A minibinder against an actinomycete FAS1-like dehydratase domain

The surface this binder covers is an exposed strand of the target, together with the helices and loops beside it. The target is a FAS1-like dehydratase domain-containing protein from Actinomycetes, and the binder is an 89-residue miniprotein. Every structure and binding outcome here is predicted, not measured.

Target: MALNVACVGKSYPPSEPYEVGREKIWEFANAIRDPNPVYRDPEAARAHGHPDVIAPPSFPMVISLEAERQVVYDPELGARDQVRFVHREQRFAYRRPIRAGDVLTVTVSIAAIDIIGDNDVITFESRIDAGGDEHVCTAKSTFVMFDPERKGEPAP

Starting binder: MKKTKTKEATSKKGNRYRVQLIYDRKGNIVDVDLMVFRIFDDGSEQEVFFFFIRAFADGDLEPLRFIAEMYIEGIKKEKSFIYAIRYVN

Folding the sequences together gives this model.
Amino acid sequence: MALNVACVGKSYPPSEPYEVGREKIWEFANAIRDPNPVYRDPEAARAHGHPDVIAPPSFPMVISLEAERQVVYDPELGARDQVRFVHREQRFAYRRPIRAGDVLTVTVSIAAIDIIGDNDVITFESRIDAGGDEHVCTAKSTFVMFDPERKGEPAP
Amino acid sequence: MKKTKTKEATSKKGNRYRVQLIYDRKGNIVDVDLMVFRIFDDGSEQEVFFFFIRAFADGDLEPLRFIAEMYIEGIKKEKSFIYAIRYVN
């Protein structure tokens, strides 16, 4: 199955706004077992120069992956429903930490579509903005597309 | 200033992995490379996952190692990984 390489460079509308709450930050920090008080205690965060609790550096993974998942449903891209995407590479580059009170939007574009062996490899680039126009983080996600019915093919 | 930390891990099925974190701290900005290598019986290695963060960091980012653990045990259950992040046990 080949993805439509003509989609390279295609950009999608910004996501619905996502308000970052302290409770979601706390839940995420617990899920990744990070005990750092800057994710939980506003006074600890302020002692480190932040206006409120900040999110762990891997926090945008949930937001960007959800936005990218919606792009995979683009009929122009040509992904079949049964194929699996395996997360191969992830990059986050911050301008500042995400913090409680941010209202984030994610704008996804398709940065690359490659073929490695018999598999398509897709790279998404996501711009994460606060308040509509403050660039907070750039995410890049690389997935390998596997046919789950393909016998004997090892996952990476 | 660069620091490298390495740890071996074994999945529940017995597959061996090496997790490597490279920290490059320049004041309040830190680059963290996390790499997961599969170790085969003949001792050869293959990089199977790469994760990079450029972030403003307060303190130690050792907990990013948890991402590798989730990859090693949950790579085939992508929905389970998202569940663990979103809907905590």

Each candidate is made from the current lead, initially the starting binder, and compared with it. Replacements are always in the binder.

What does p.Phe66His do in the binder's first helix, where phenylalanine rests against target Ile32 and Arg33? Result: The candidate is predicted to bind more tightly and becomes the current lead. Histidine keeps both neighbours, and its polar ring may better suit a spot beside a charged residue.

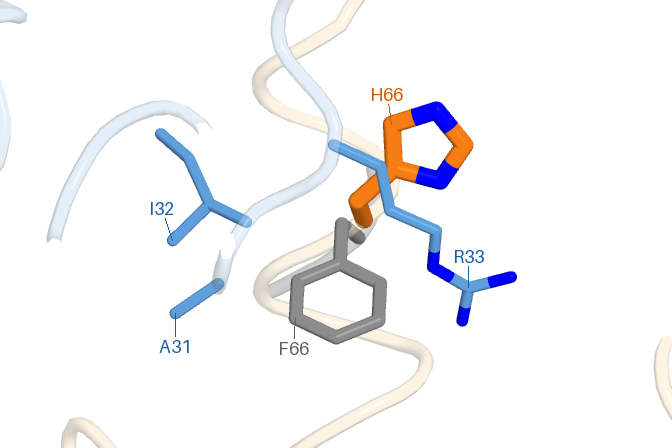
The p.Phe66His site, with the old side chain gray, the new one orange and target Ala31, Ile32 and Arg33 blue. Throughout, dashed lines are the polar contacts of just the one model drawn; some don't hold up in repeat predictions, and the text doesn't count them.

In the same helix, Pro63 touches target Asp34. What follows from p.Pro63His? Result: Predicted binding is tighter, and this replacement is carried forward. The binder repositions, with His63 hydrogen bonding to target Asp34 and Ser58 and touching Ile32, Pro56 and Pro57. Binder Glu73 also gains a salt bridge to target Arg33. A ring that both fills space and forms hydrogen bonds probably explains the gain.

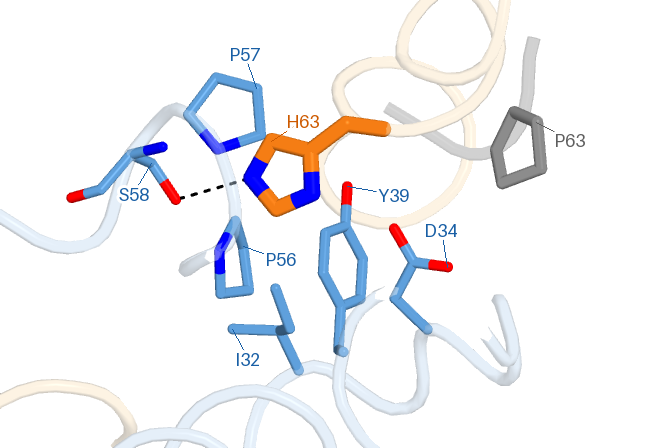
The p.Pro63His site near target Ile32, Asp34, Pro57 and Ser58, with the old binder overlaid on the new pose.

Binder Glu47, on the interface strand, has a salt bridge and backbone hydrogen bond to target Arg88, while Phe81, in the second helix, touches target Met61. How does p.Glu47Gln + p.Phe81Gln fare? Result: Predicted binding is about the same, so the current lead stays. Gln47 only grazes Arg88, but Gln81 hydrogen bonds to the backbone of target His87, perhaps offsetting the losses.

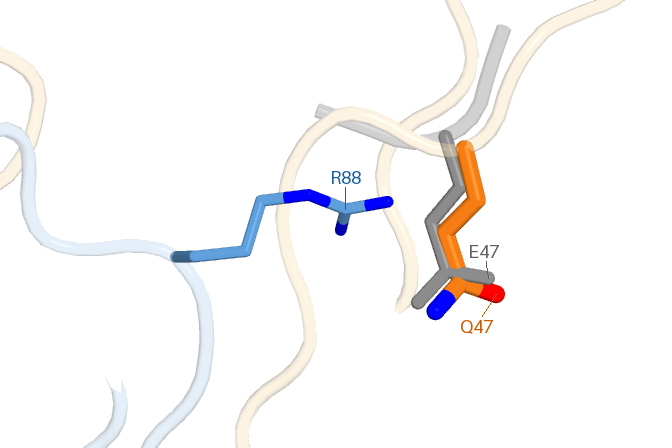
The p.Glu47Gln site beside target Arg88.

Binder strand residue Arg54 makes backbone hydrogen bonds with target Phe92 and Tyr94 and touches Ala93. What happens with p.Arg54Trp? Result: The candidate is predicted to bind more weakly and is dropped. Tryptophan keeps these contacts and also lies against Tyr94, so contacts do not explain the decline.

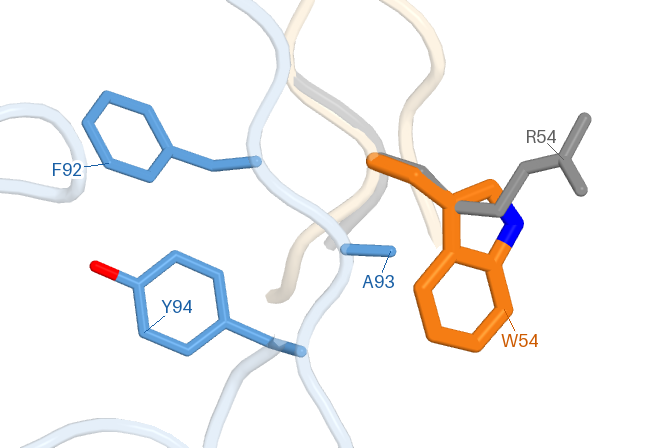
The p.Arg54Trp site with target Phe92, Ala93 and Tyr94.

At the strand's end, binder Phe56 touches target Arg95. Val88, in the second helix, meets target Glu27, Phe28 and Ala31, and its backbone hydrogen bonds to Lys24. What comes of p.Phe56Asp + p.Val88Ile? Result: The prediction hardly changes, and neither is kept. Asp56 has no lasting partner and Ile88 retains only Ala31, suggesting some tolerance at these sites.

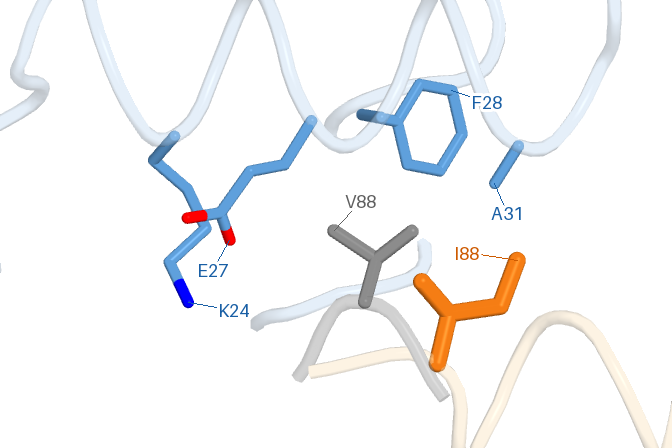
The p.Val88Ile site with target Lys24, Glu27, Phe28 and Ala31.

Binder strand residue Phe51 sits against target Ser58, Met61, Gln90 and Phe92, while Ile67, in the first helix, grazes Ser58. What about p.Phe51His + p.Ile67Leu? Result: Weaker binding is predicted, and the pair is discarded. His51 hydrogen bonds to the Gln90 backbone but loses Ser58 and Met61, while Leu67 reaches target Ile32. A polar ring may suit this largely hydrophobic site poorly, though either replacement could be responsible.

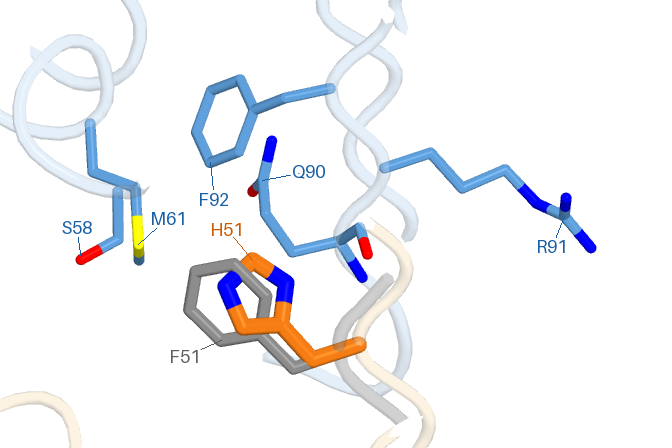
The p.Phe51His site with target Ser58, Met61, Gln90 and Phe92.

The backbone of binder loop residue Gly59 hydrogen bonds to target Asn36. What does p.Gly59Asp change? Result: Predicted binding stays level, and glycine remains. Aspartate keeps that bond and adds one to target His50, but binder Phe81 leaves target Met61, possibly cancelling any benefit.

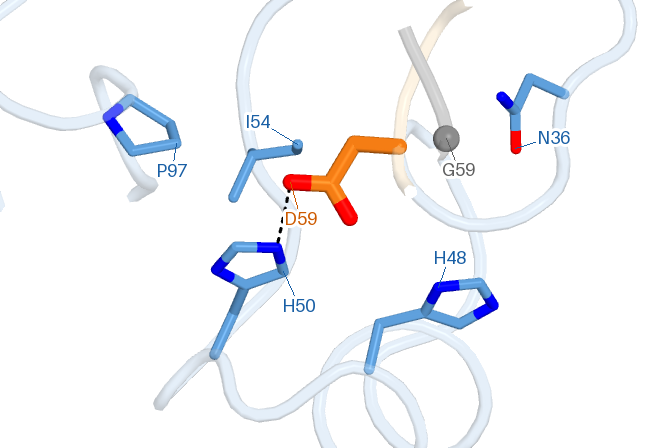
The p.Gly59Asp site near target Asn36, His48 and His50.

Met70, in the binder's first helix, touches target Ile32. How does p.Met70Phe compare? Result: No clear difference is predicted, and methionine stays. The ring only brushes target Ala31, and binder Glu73 loses its salt bridge to Arg33, so neither old contact seems essential.

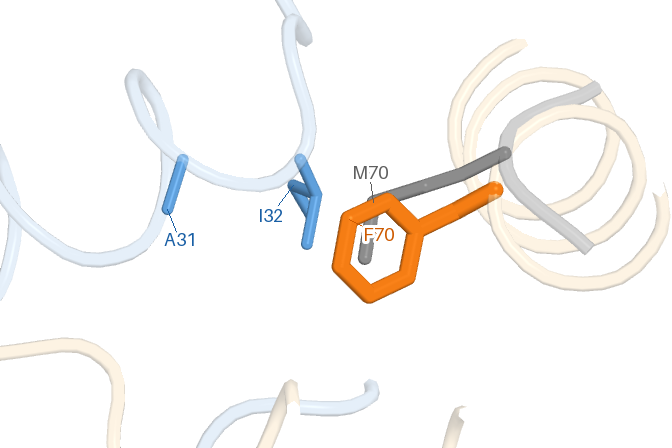
The p.Met70Phe site with target Ala31 and Ile32.

Binder strand residue Ala55 has no lasting target partner, and the terminal Asn89 touches target Val62. What is the effect of p.Ala55Thr + p.Asn89Ile? Result: This candidate is predicted to bind much more tightly and becomes the current lead. Thr55 also lacks a partner, whereas Ile89 nestles against target Phe28, Met61 and Val62. Covering that hydrophobic patch is a plausible cause, although neither replacement is tested alone.

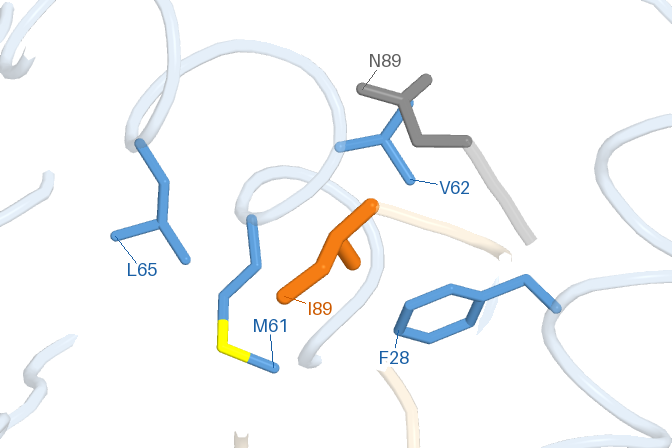
The p.Asn89Ile site with target Phe28, Met61, Val62 and Leu65.

Arg86, in the binder's second helix, makes no persistent contact with the target. What does p.Arg86Tyr bring? Result: It is predicted to bind more weakly and is set aside. Tyrosine reaches target Leu65, but binder Phe81 loses target Ile32 and binder Ile85 loses Ala31. The ring may unseat the helix.

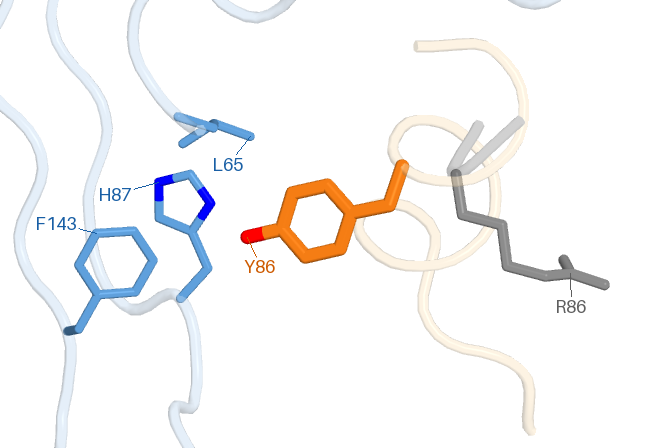
The p.Arg86Tyr site with target Leu65, His87 and Phe143.

Binder strand residue Phe52 pairs its backbone with target Gln90 and Phe92 and leans on Arg91. With Arg86 still lacking a partner, how does p.Phe52Tyr + p.Arg86Tyr do? Result: Predicted binding is much weaker, and both are dropped. Tyr52 keeps the old contacts, while Tyr86 again meets Leu65 and the helix loses the same contacts. The larger decline suggests that the hydroxyl at 52 adds a cost, which its contacts do not explain.

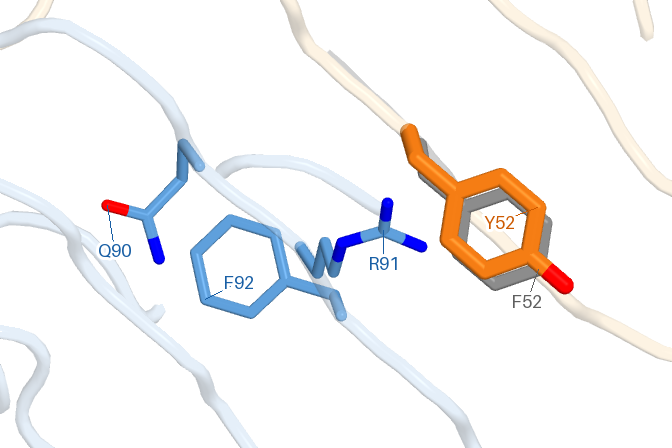
The p.Phe52Tyr site with target Gln90, Arg91 and Phe92.

In the current lead, binder Gly59 no longer holds on to the target. What does p.Gly59Asp do in this setting? Result: Predicted binding is essentially unchanged, so it is not adopted. Aspartate hydrogen bonds to target Asn36 and His50 and touches Val38 and His48. Binder His63 loses its bond to the target Ser58 backbone, perhaps another even trade.

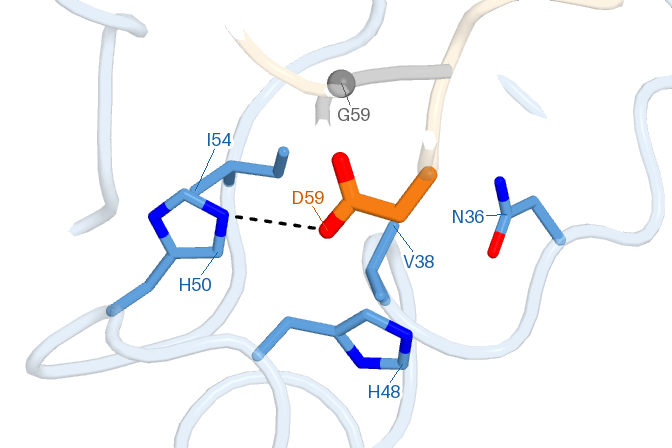
The p.Gly59Asp site near target Asn36, Val38, His48 and His50, with the old binder overlaid on the new pose.

Binder Arg54 still pairs with target Phe92 and Tyr94 and touches Ala93. What follows from p.Arg54Leu? Result: The candidate is predicted to bind much more weakly, and arginine stays. Leucine keeps the backbone bonds but loses Ala93, and the second helix loses contacts with target Ala31 and Ile32. Since tryptophan also does worse, this position may favor a long, charged side chain over a hydrophobic one.

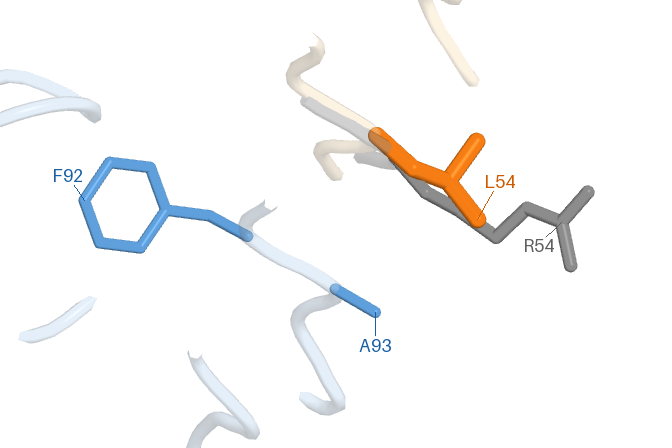
The p.Arg54Leu site with target Phe92 and Ala93.

Binder Phe52 lies along target Gln90 to Phe92, while Ala84, in the second helix, has no regular partner. What happens with p.Phe52Tyr + p.Ala84Pro? Result: Much weaker binding is predicted, and the current lead stands. Tyr52 again preserves the contacts, and Pro84 just skims target Ala31. Proline may distort the helix, but Tyr52 is also suspect after appearing in another steep decline.

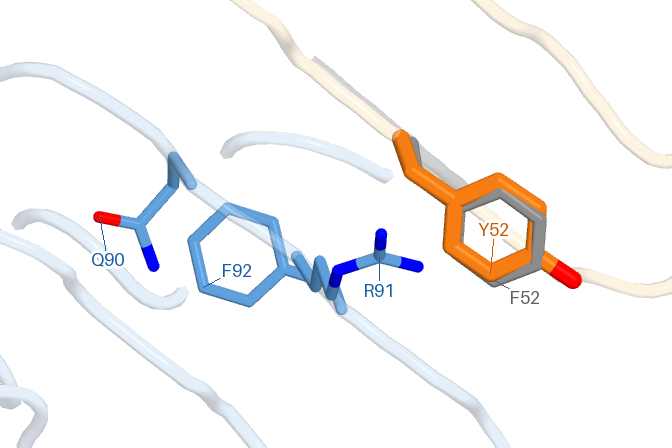
The p.Phe52Tyr site beside target Gln90, Arg91 and Phe92.

Binder Phe50 pairs its backbone with target Arg88 and Gln90 and covers Glu89 and Arg91. Binder Val88 still meets target Lys24, Glu27, Phe28 and Ala31. How does p.Phe50Lys + p.Val88Ala fare? Result: The pair is predicted to bind more weakly and is not kept. Lys50 loses only Arg91, Ala88 merely grazes Ala31, and binder Ile89 leaves target Met61. Reduced hydrophobic cover or repulsion between lysine and nearby arginines could contribute.

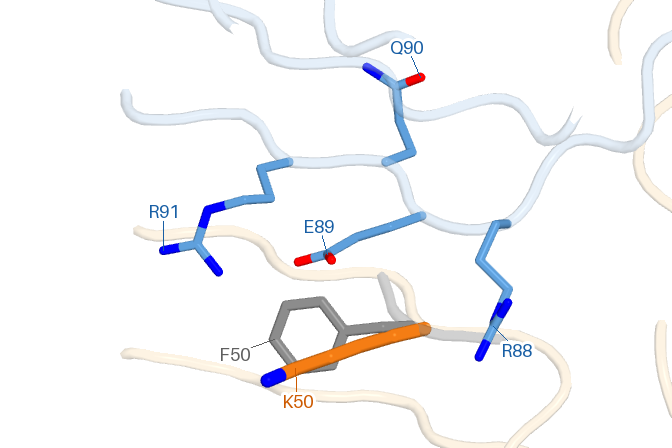
The p.Phe50Lys site with target Arg88, Glu89, Gln90 and Arg91.

Gln46, early in the binder's interface strand, makes no lasting target contact. What does p.Gln46Met do? Result: Predicted binding is comparable, and glutamine stays. Methionine only brushes target Glu153, probably too peripheral a contact to matter.

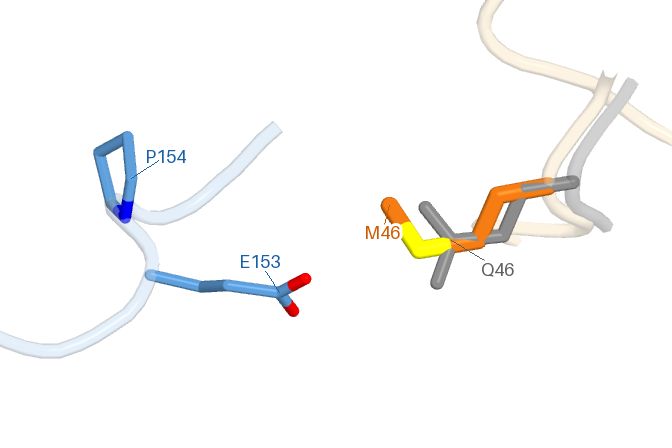
The p.Gln46Met site with target Glu153 and Pro154.

The best design overall carries p.Ala55Thr + p.Pro63His + p.Phe66His + p.Asn89Ile. It is predicted to bind much more tightly than the starting binder, with a confidently modelled interface.

Final binder: MKKTKTKEATSKKGNRYRVQLIYDRKGNIVDVDLMVFRIFDDGSEQEVFFFFIRTFADGDLEHLRHIAEMYIEGIKKEKSFIYAIRYVI

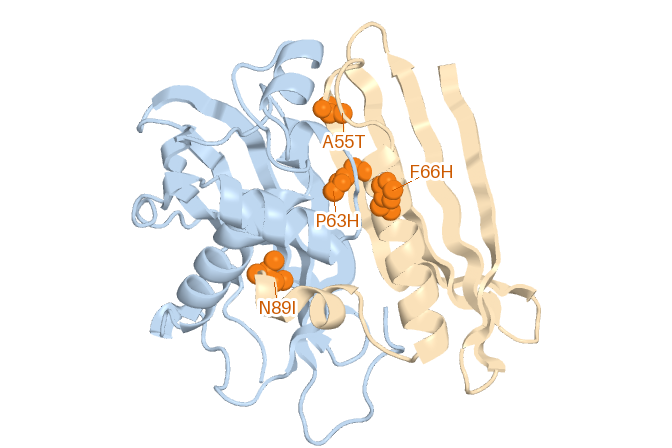
The final complex, with the target pale blue, the binder pale orange and side chains that differ from the start as orange spheres.

The predictions favor a binder strand that pairs with target Arg88 through Tyr94, with phenylalanines at binder positions 50 to 52 and arginine at 54. Against target Ile32 to Pro35 and Pro56 to Ser58, they favor polar rings: His63 bonds to Asp34 and Ser58, and His66 ends up bonding to the Arg33 backbone. The target's Phe28, Met61 and Val62 patch appears to suit a hydrophobic side chain such as binder Ile89, introduced together with Thr55.

The predictions argue against tryptophan or leucine at binder position 54, tyrosine at 86 and probably tyrosine at 52. His51, Leu67, Lys50, Ala88 and Pro84 warrant caution, although each appears only in combination. Extra contacts at binder positions 46 and 59 bring no predicted gain.